Biochemist: The target is a putative bacterial pterin-4-alpha-carbinolamine dehydratase.

Its sequence is: MATLTQEKCSACNKQSQPANAEEIAELKPQIPEWNLIEVEGEPRLQRTYAFKNFKEALAFTNQIGHLAEAEGHHPALLTEWGKVTVTWWTHTISALHRNDFIMAAKTDEIASSAN

The starting antibody Fv, numbered sequentially along each chain, is: VH: EVQLVESGGGLVQPGGSLRLSCAASGFTFSKYKMNWVRQAPGKGLEWVGEIRTKRKSYTTHYAESVKGRFTISRDDSKNSLYLQMNSLKTEDTAVYYCARLSMYITEDDGNYNGKMPWGQGTTVTVSS VL: DIVMTQTPLSLSVTPGQPASISCKSSQSPKESKYYFGLNWVLQKPGQSPQRLIYEISERASGVPDRFSGSGSGTDFTLKISRVEAEDVGVYYCMQRGKYYTFGQGTKLEIK

Computed backbone of the complex, before any changes:
Amino acid sequence: MATLTQEKCSACNKQSQPANAEEIAELKPQIPEWNLIEVEGEPRLQRTYAFKNFKEALAFTNQIGHLAEAEGHHPALLTEWGKVTVTWWTHTISALHRNDFIMAAKTDEIASSAN
Amino acid sequence: EVQLVESGGGLVQPGGSLRLSCAASGFTFSKYKMNWVRQAPGKGLEWVGEIRTKRKSYTTHYAESVKGRFTISRDDSKNSLYLQMNSLKTEDTAVYYCARLSMYITEDDGNYNGKMPWGQGTTVTVSS
Amino acid sequence: DIVMTQTPLSLSVTPGQPASISCKSSQSPKESKYYFGLNWVLQKPGQSPQRLIYEISERASGVPDRFSGSGSGTDFTLKISRVEAEDVGVYYCMQRGKYYTFGQGTKLEIK
């Protein structure tokens, strides 16, 4: 069975189907540190990572940026002194898609390698 | 601490009008969609409607039972939510709750919160 | 819109014994892109409702592990492994399709 970190993001457009509640229940345990949050009625996956200083936080931010470009799927990134908050969702469907779980898992992988 | 406090309930005749208010504190009110929920005597909870944020153009949605008669509005500068009830019917008799509903958890000032804040409610009685 | 049907509507349970509440949805998540994961909410006597479970099985912060949720398709269950006195109140399943809907409620009492 392939892990989420080994999957590639798929193309997504307005007709793409959101991950439904059962799919989310299956996928979420694979990224247990991520929060399922609701912002203005729309679901998001969000995690905050801690770092020693701003330099390390910025370096991590850039690593996630490169990942996002490589996969063609992009997050919100909030970089502050000593922490980075990463938020994944699929804007074109205003919901969560499997891609968001793939990217959350890959984000975790990069974070564990950086530390 | 997150608080929602309803006011404006009372006794009103069928066909009358009433305006409910909800004062919010302890969170950034303008970031959240807000809801009204009611509970008729001896009955379960019934969603009444919602109002979205400024970013979502304050769009409102209503349960079919109240559509056309009730109007939800908000004033973000006063941290206040309102319910204007017109053409009231006896079946509108209920305790009305102000609520910040969500299907997932929310964030309050950097803290994740699994709870859905609700007020204590205000009672509306519609009878002749 | 989605109709949520709870059974039973009333439970009387000896302290320390398990309890189980069923919730049935009129629509499957596969049939609506607006369908969110099921929540369980408790309204204790004299209090406003509070969330117990979201996304079918995730406990809200501060909720004891004796509460568990499960389900798939249209059938959902809340279980309390050992009922305690503070568990009294009315339990609602809550769903969102296009709009929010609640089950009828299940009143839990201690006998």
């Amino acid at each position: 069975m392939a892990t989420l970190t080994q999957e590639k993001c798929s193309a997504c457009n307005k007709q793409s189907q959101p991950a439904n509640a059962e799919e989310i229940a299956e996928l979420k345990p694979q990224i247990p540190e991520w929060n399922l949050i609701e912002v203005e009625g729309e679901p998001r996956l969000q995690r905050t990572y801690a770092f020693k200083n701003f330099k390390e936080a910025l370096a991590f931010t850039n690593q996630i940026g490169h990942l996002a470009e490589a996969e063609g799927h992009h997050p919100a990134l909030l970089t502050e002194w000593g922490k980075v908050t990463v938020t994944w969702w699929t804007h074109t469907i205003s919901a969560l898609h499997r891609n968001d779980f793939i990217m959350a898992a890959k984000t975790d992988e990069i974070a564990s390698s950086a530390n | 601490e997150v608080q929602l406090v309803e006011s404006g309930g009372g006794l009103v005749q069928p066909g009358g009008s009433l305006r409910l208010s909800c004062a919010a504190s302890g969170f950034t009110f303008s970031k959240y969609k807000m809801n009204w929920v009611r509970q008729a005597p001896g009955k379960g909870l019934e969603w009444v409607g919602e109002i979205r944020t400024k970013r979502k153009s304050y769009t409102t949605h209503y349960a079919e039972s109240v559509k056309g008669r009730f109007t939800i509005s908000r004033d973000d500068s006063k941290n206040s939510l309102y319910l204007q009830m017109n053409s009231l019917k006896t079946e509108d008799t209920a305790v009305y709750y102000c609520a910040r509903l969500s299907m997932y958890i929310t964030e309050d000032d950097g803290n994740y919160n699994g709870k859905m804040p609700w007020g204590q409610g205000t009672t509306v009685t519609v009878s002749s | 819109d989605i109709v949520m049907t709870q059974t039973p509507l009333s439970l009387s349970v000896t302290p320390g014994q398990p309890a189980s509440i069923s919730c049935k949805s009129s629509q499957s998540p596969k049939e609506s892109k607006y369908y969110f994961g099921l929540n369980w909410v408790l309204q204790k006597p004299g209090q406003s409702p509070q969330r117990l479970i979201y996304e079918i099985s995730e406990r809200a912060s501060g909720v004891p592990d004796r509460f568990s949720g499960s389900g798939s398709g249209t059938d959902f269950t809340l279980k309390i492994s050992r009922v305690e006195a503070e568990d009294v109140g009315v339990y609602y399943c809550m769903q969102r399709g296009k709009y929010y809907t609640f089950g009828q409620g299940t009143k839990l009492e201690i006998k």

Structural biologist: All the structures and binding outcomes we discuss are computed, not measured.

Biochemist: The first step changes heavy lysine 33 to tyrosine. What's the verdict?

Structural biologist: Strongly detrimental, by prediction. Heavy Lys33 forms a salt bridge with target Glu38 and rests against target Gly41. With tyrosine, the antibody has no reliable placement on the target, so there are no new contacts to explain the drop. The starting design remains the incumbent, our best so far.

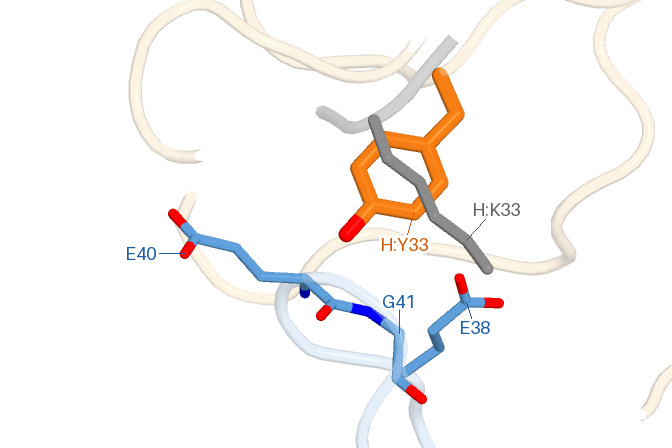
Heavy lysine 33 to tyrosine near target Glu38, Glu40 and Gly41, with the old side chain gray, the new one orange and target residues blue. Throughout, dashed lines are the polar contacts of just the one model drawn; some don't hold up in repeat predictions, and the text doesn't count them.

Biochemist: Does changing heavy methionine 103 to leucine improve binding?

Structural biologist: No, predicted binding worsens. Heavy Met103, in CDR-H3, hydrogen-bonds to target Glu38 through its backbone, and the variant's pose is uncertain. Leucine offers the same backbone, so perhaps its branched side chain suits the loop less well.

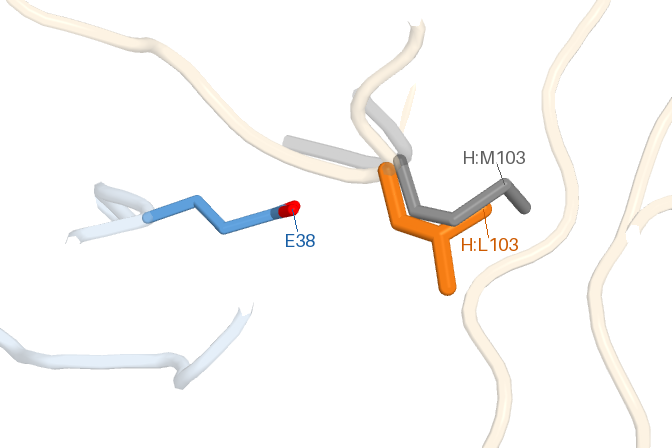
Heavy methionine 103 to leucine, beside target Glu38.

Biochemist: If we change heavy leucine 101 to isoleucine and light proline 29 to serine, do we lose affinity?

Structural biologist: No, we are predicted to gain it. In CDR-L1, light Pro29 only grazes target Asn20 and Ala21, whereas serine, small and polar, hydrogen-bonds to target Glu22. Light Lys30 also settles against that glutamate. Heavy position 101 goes from no consistent contact to brushing target Glu38. The light chain offers the likelier explanation, but neither replacement is tested alone. Both enter the incumbent.

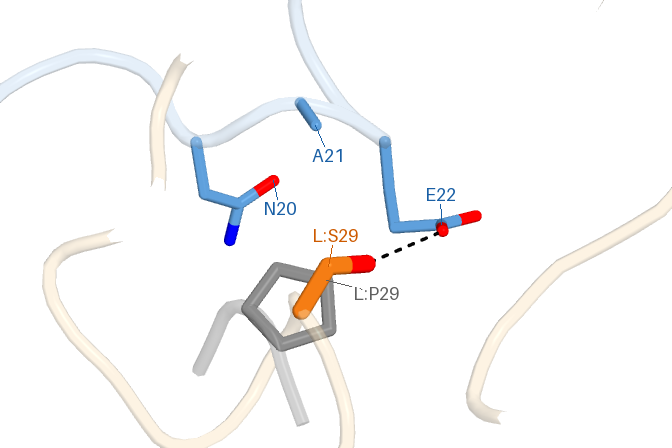
Light proline 29 to serine, with target Asn20, Ala21 and Glu22.

Biochemist: Take heavy tyrosine 104 to histidine, light serine 29 to leucine and light tyrosine 34 to glutamine. True or false: this binds as well as the incumbent.

Structural biologist: False; it is predicted to bind far less well. Heavy Tyr104 lies across target Leu36, Ile37 and Pro43, and its backbone bonds to target Glu38. Light Ser29 bonds to target Glu22, and light Tyr34 pairs backbones with target Ala21. The variant has no dependable pose. Histidine may cover the hydrophobic patch poorly, and leucine lacks serine's hydroxyl, but I cannot apportion the loss.

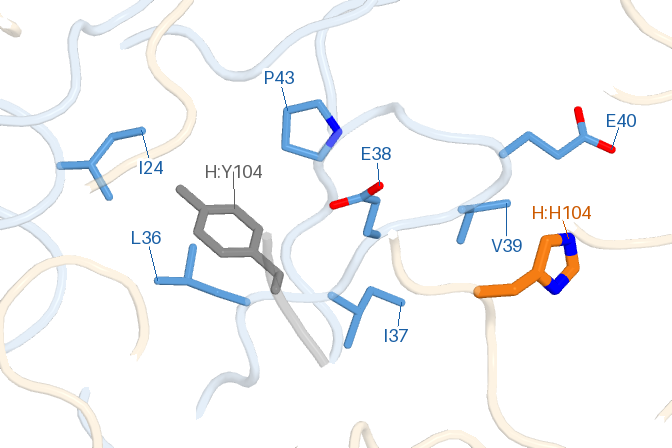
Heavy tyrosine 104 to histidine, with the variant laid onto the earlier design's pose near target Leu36, Ile37, Glu38 and Pro43.

Biochemist: Help me understand how heavy lysine 33 to tyrosine affects recognition in the present incumbent.

Structural biologist: Predicted recognition improves. The lysine's salt bridge to target Glu38 goes, but heavy Tyr33 lies against target Glu40 and Gly41 and hydrogen-bonds to the backbone of that Glu40. Glycine leaves a loop's backbone accessible, which may suit a flat ring tipped with a hydroxyl. Meanwhile, heavy Arg52 and Lys56 lose contacts with target Glu40, and heavy Tyr112 leaves target Asn35.

This same replacement fares badly in the first step, so its effect evidently depends on heavy Ile101, light Ser29 or both. It now joins the incumbent.

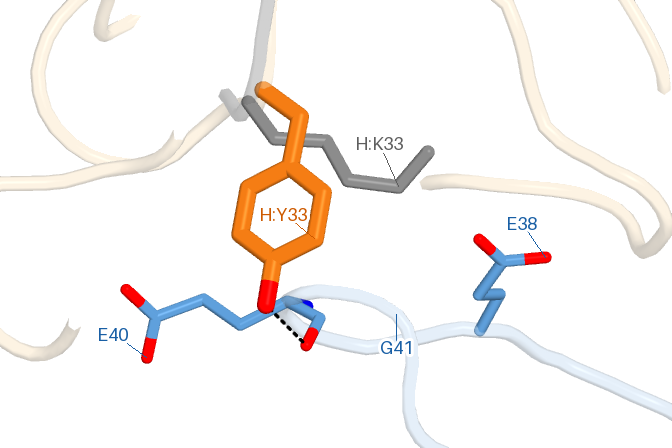
Heavy lysine 33 to tyrosine, alongside target Glu38, Glu40 and Gly41.

Biochemist: Up, down or flat: binding after light lysine 30 to tyrosine?

Structural biologist: Down, in the prediction. Light Lys30 leans on target Glu22 and bonds through its backbone to target Asn20; tyrosine sits against target Ala21 instead. Light Ser29 and Gly73 lose their hydrogen bonds to target Glu22, and light Glu55 loses one to the backbone of target Ala25. I infer that accommodating the ring disturbs these surrounding contacts.

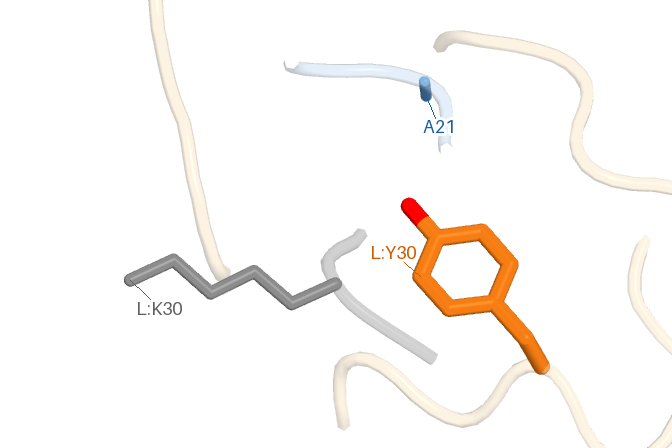
Light lysine 30 to tyrosine near target Ala21, with the old binder laid onto the new pose.

Biochemist: Your verdict on heavy serine 102 to threonine, heavy isoleucine 105 to proline and light glutamate 58 to isoleucine?

Structural biologist: Beneficial, as modelled, and all three pass into the incumbent. Heavy Thr102, with its extra methyl, presses against target Glu38, which serine hardly reaches. Heavy Pro105 keeps the backbone hydrogen bond with that glutamate but, lacking an amide hydrogen, loses the one with target Leu36. Isoleucine's packing against target Asn35 and Ile37 also goes, while heavy Glu107 gains a hydrogen bond to target Gln46.

In CDR-L2, light position 58 trades a salt bridge with target Lys28 for packing against it, and light Glu55 loses its bond to target Ala25. Proline may stiffen CDR-H3 usefully, but no single replacement can take the credit.

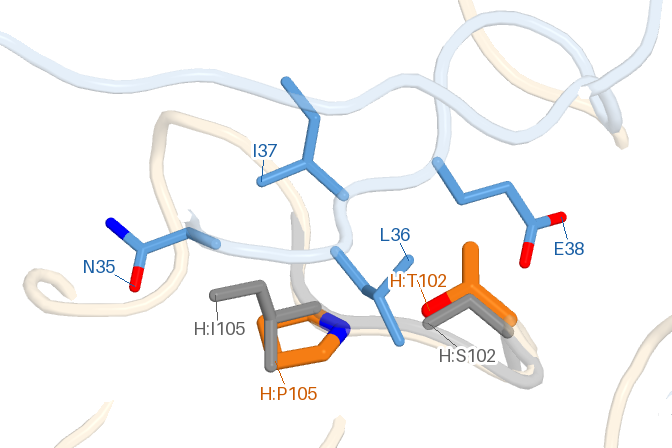
Heavy isoleucine 105 to proline and heavy serine 102 to threonine, with target Asn35, Leu36, Ile37 and Glu38.

Biochemist: Does light phenylalanine 36 to glutamine improve binding?

Structural biologist: No, it makes predicted binding worse. Light Phe36 fits against target Glu38, Gly41 and Pro43. Glutamine exchanges that for a hydrogen bond to the backbone of target Gly41, and neighboring light Tyr35 comes off target Pro18 and Ala95. The polar contact apparently cannot make up for the ring's broad nonpolar surface.

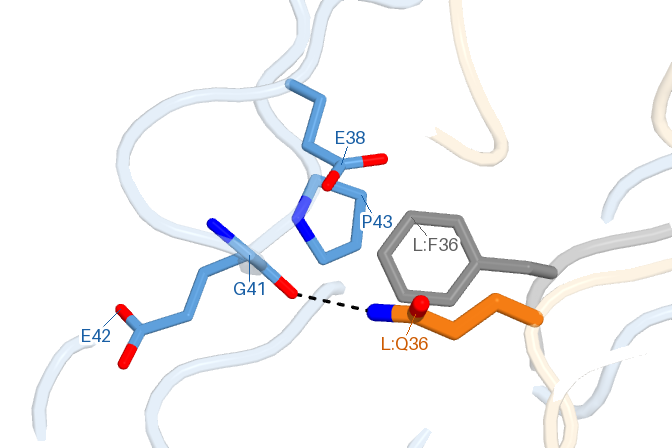
Light phenylalanine 36 to glutamine, with target Glu38, Gly41, Glu42 and Pro43.

Biochemist: If we change heavy lysine 31 to glutamine, heavy threonine 53 to arginine and light lysine 30 to arginine, do we lose affinity?

Structural biologist: Yes, computed affinity falls sharply. Heavy position 31 only skims target Glu40 either way. In CDR-H2, heavy Arg53 still rests on that glutamate but replaces threonine's hydrogen bond with a salt bridge. Light Arg30 stays against target Glu22, adding a salt bridge to it and a backbone bond to target Asn20. Heavy Arg55 loses its bridge to target Glu42 but also escapes the like charge of target Arg44. These contacts do not explain so large a fall.

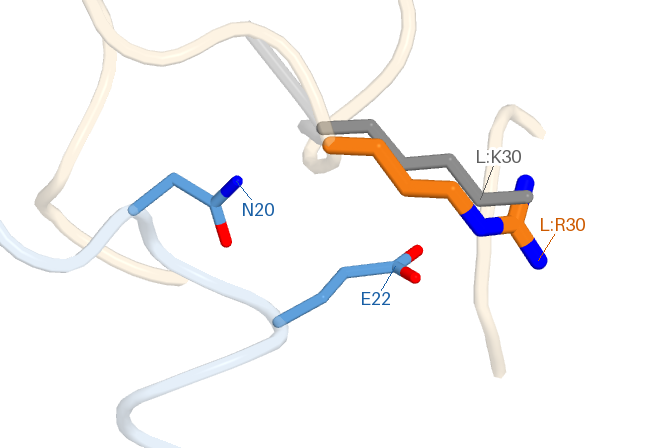
Light lysine 30 to arginine, beside target Asn20 and Glu22.

Biochemist: True or false: with heavy proline 105 to arginine and light isoleucine 58 to lysine, the antibody binds as well as the incumbent.

Structural biologist: False; predicted binding is much weaker. Heavy Arg105 retains the backbone bond to target Glu38 and adds packing and a hydrogen bond at target Asn35. Light Lys58, however, puts a positive charge beside target Lys28, where isoleucine packs. The pose shifts: heavy Tyr112 gains target Asn35, Ile37 and Gln46, heavy Glu107 loses target Gln46, and light Ser29 and Lys30 release target Glu22. Repulsion between the lysines is a plausible cause, though this step does not isolate it.

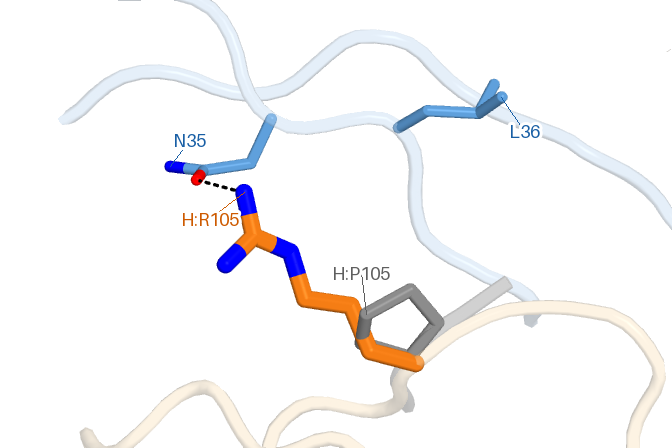
Heavy proline 105 to arginine, with target Asn35 and Leu36.

Biochemist: I wonder how recognition responds to heavy lysine 31 to asparagine, heavy threonine 53 to valine and light serine 29 to arginine.

Structural biologist: Modelled recognition suffers greatly. Heavy position 31 remains marginal. Valine resembles threonine in shape but has no hydroxyl, and heavy Val53 loses the hydrogen bond to target Glu40, scarcely touching it. Heavy Arg55 stops packing there too. Light Arg29 gives up serine's bond to target Glu22 and finds no stable partner. Either lost hydroxyl could matter.

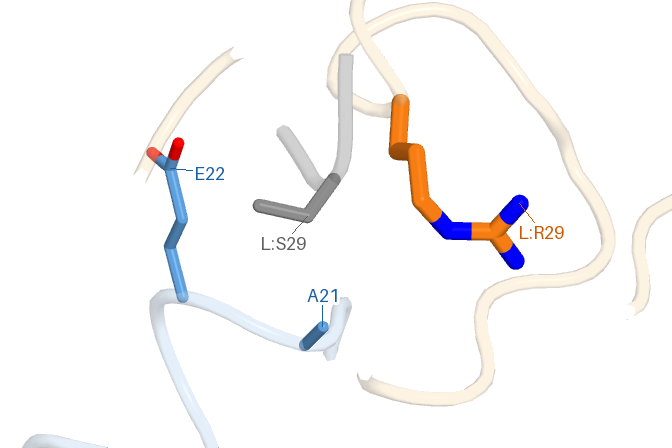
Light serine 29 to arginine, near target Ala21 and Glu22.

Biochemist: Up, down or flat after heavy arginine 55 to histidine and light tyrosine 35 to glutamate?

Structural biologist: Predicted binding is about flat, so the incumbent stays. Heavy Arg55 bridges to target Glu40 and Glu42, whereas histidine merely brushes the former. Light Glu35 loses tyrosine's packing against target Pro18 and Ala95, and light Ile58 leaves target Lys28. Relief of repulsion between heavy Arg55 and target Arg44 might compensate, or these contacts may contribute little.

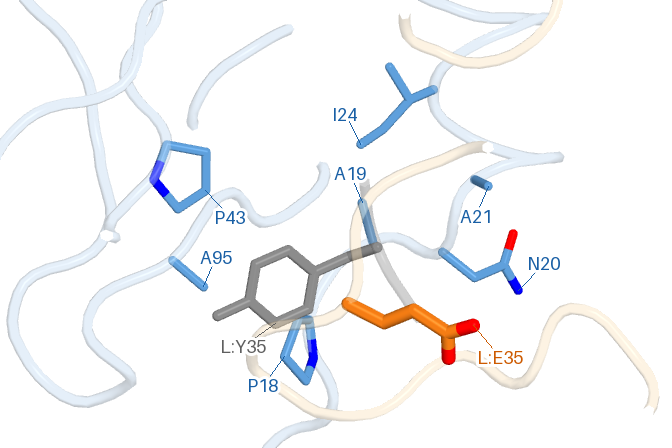
Light tyrosine 35 to glutamate, with target residues including Pro18, Pro43 and Ala95.

Biochemist: What's the verdict on heavy arginine 55 to lysine, heavy proline 105 to arginine and light tyrosine 99 to arginine?

Structural biologist: Roughly neutral by prediction, leaving the incumbent in place. Heavy Lys55 rests on target Glu40 without arginine's salt bridges. Heavy Arg105 keeps the backbone bond to target Glu38 and lies against target Ile37. Light position 99, in CDR-L3, has no persistent contact before or after. Since heavy Arg105 is tolerated here, light Lys58 looks the likelier cause of the drop when those two are paired.

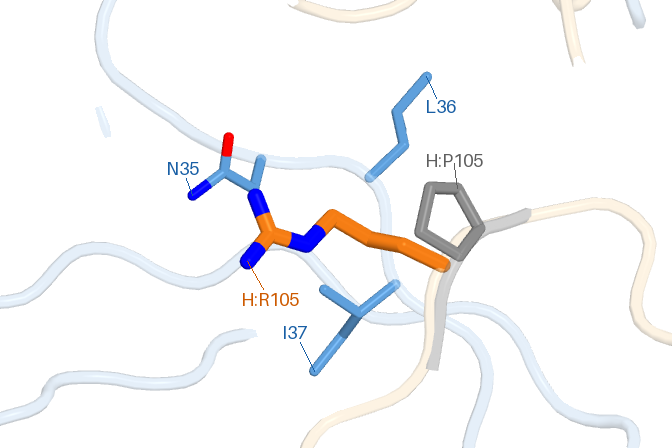
Heavy proline 105 to arginine, alongside target Asn35, Leu36 and Ile37.

Biochemist: Do light phenylalanine 36 to tyrosine and light isoleucine 58 to tryptophan improve binding?

Structural biologist: No, they make computed binding far worse. Light Tyr36 keeps target Pro43 and bonds to the backbone of target Gly41, but no longer packs against that glycine or target Glu38. Light Trp58 retains target Lys28 and also reaches target Pro29. Tyrosine's trade resembles glutamine's at the same position, suggesting a polar tip fits poorly, though tryptophan's bulk could also be responsible.

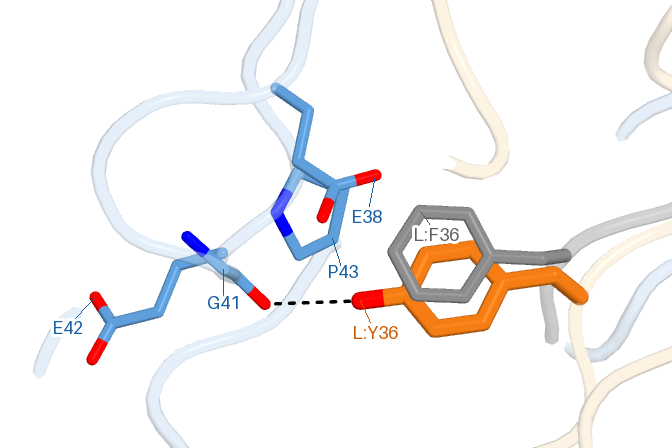
Light phenylalanine 36 to tyrosine, with target Glu38, Gly41, Glu42 and Pro43.

Biochemist: If we change light lysine 30 to isoleucine, do we lose affinity?

Structural biologist: No, predicted affinity is about the same, and the incumbent stands. Lysine's packing against target Glu22 gives way to a glancing contact with target Asn20. That packing seems dispensable, so the loss with tyrosine here more likely reflects the disrupted hydrogen bonds around it.

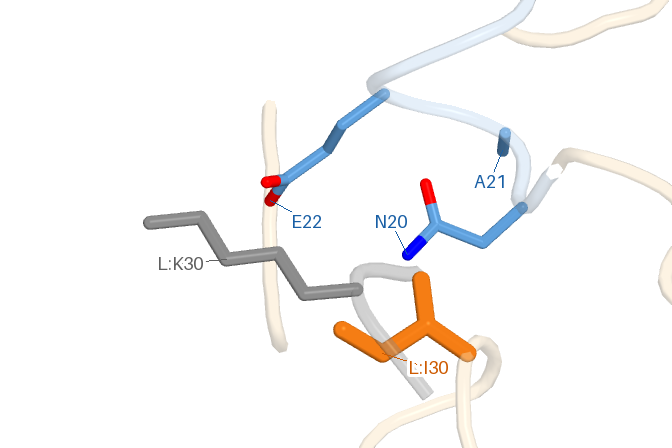
Light lysine 30 to isoleucine, near target Asn20, Ala21 and Glu22.

Biochemist: Which design is best overall?

Structural biologist: The one from the seventh step, carrying heavy Tyr33, Ile101, Thr102 and Pro105 with light Ser29 and Ile58. It is predicted to bind far better than the start, and its interface is modelled with confidence.

Its sequence is: VH: EVQLVESGGGLVQPGGSLRLSCAASGFTFSKYYMNWVRQAPGKGLEWVGEIRTKRKSYTTHYAESVKGRFTISRDDSKNSLYLQMNSLKTEDTAVYYCARITMYPTEDDGNYNGKMPWGQGTTVTVSS VL: DIVMTQTPLSLSVTPGQPASISCKSSQSSKESKYYFGLNWVLQKPGQSPQRLIYEISIRASGVPDRFSGSGSGTDFTLKISRVEAEDVGVYYCMQRGKYYTFGQGTKLEIK

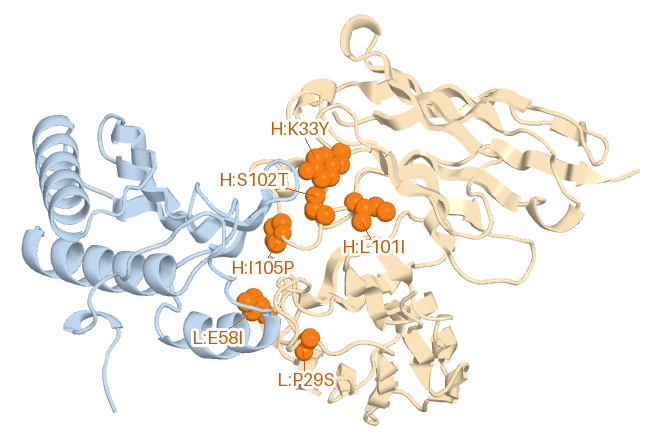
The whole final complex, with the target pale blue, the binder pale orange and side chains that differ from the start as orange spheres.

Biochemist: So what does this target want from a binder?

Structural biologist: The predictions favor a CDR-H3 whose backbone, at heavy positions 103 to 105, hydrogen-bonds to Glu38 on the target's strand, with aromatic heavy Tyr104 covering target Leu36, Ile37 and Pro43. Heavy Thr102 and Pro105 are favored as a group with light Ile58, a nonpolar partner for target Lys28.

Around target Gly41, they favor rings: phenylalanine at light 36 and, once heavy Ile101 and light Ser29 are present, tyrosine at heavy 33. Small hydroxyl side chains appear to suit the glutamates, with heavy Thr53 at target Glu40 and light Ser29 at target Glu22. Heavy 55 and light 35 and 99 look more forgiving.

Single replacements argue against glutamine at light 36, tyrosine at light 30 and, in the starting design, leucine at heavy 103. Combined steps warn, less certainly, against a positive charge at light 58, tyrosine at light 36 paired with tryptophan at light 58, and losing either small hydroxyl. Although this site is rich in glutamate, the predictions favor close fit and well-placed hydrogen bonds over simply adding salt bridges.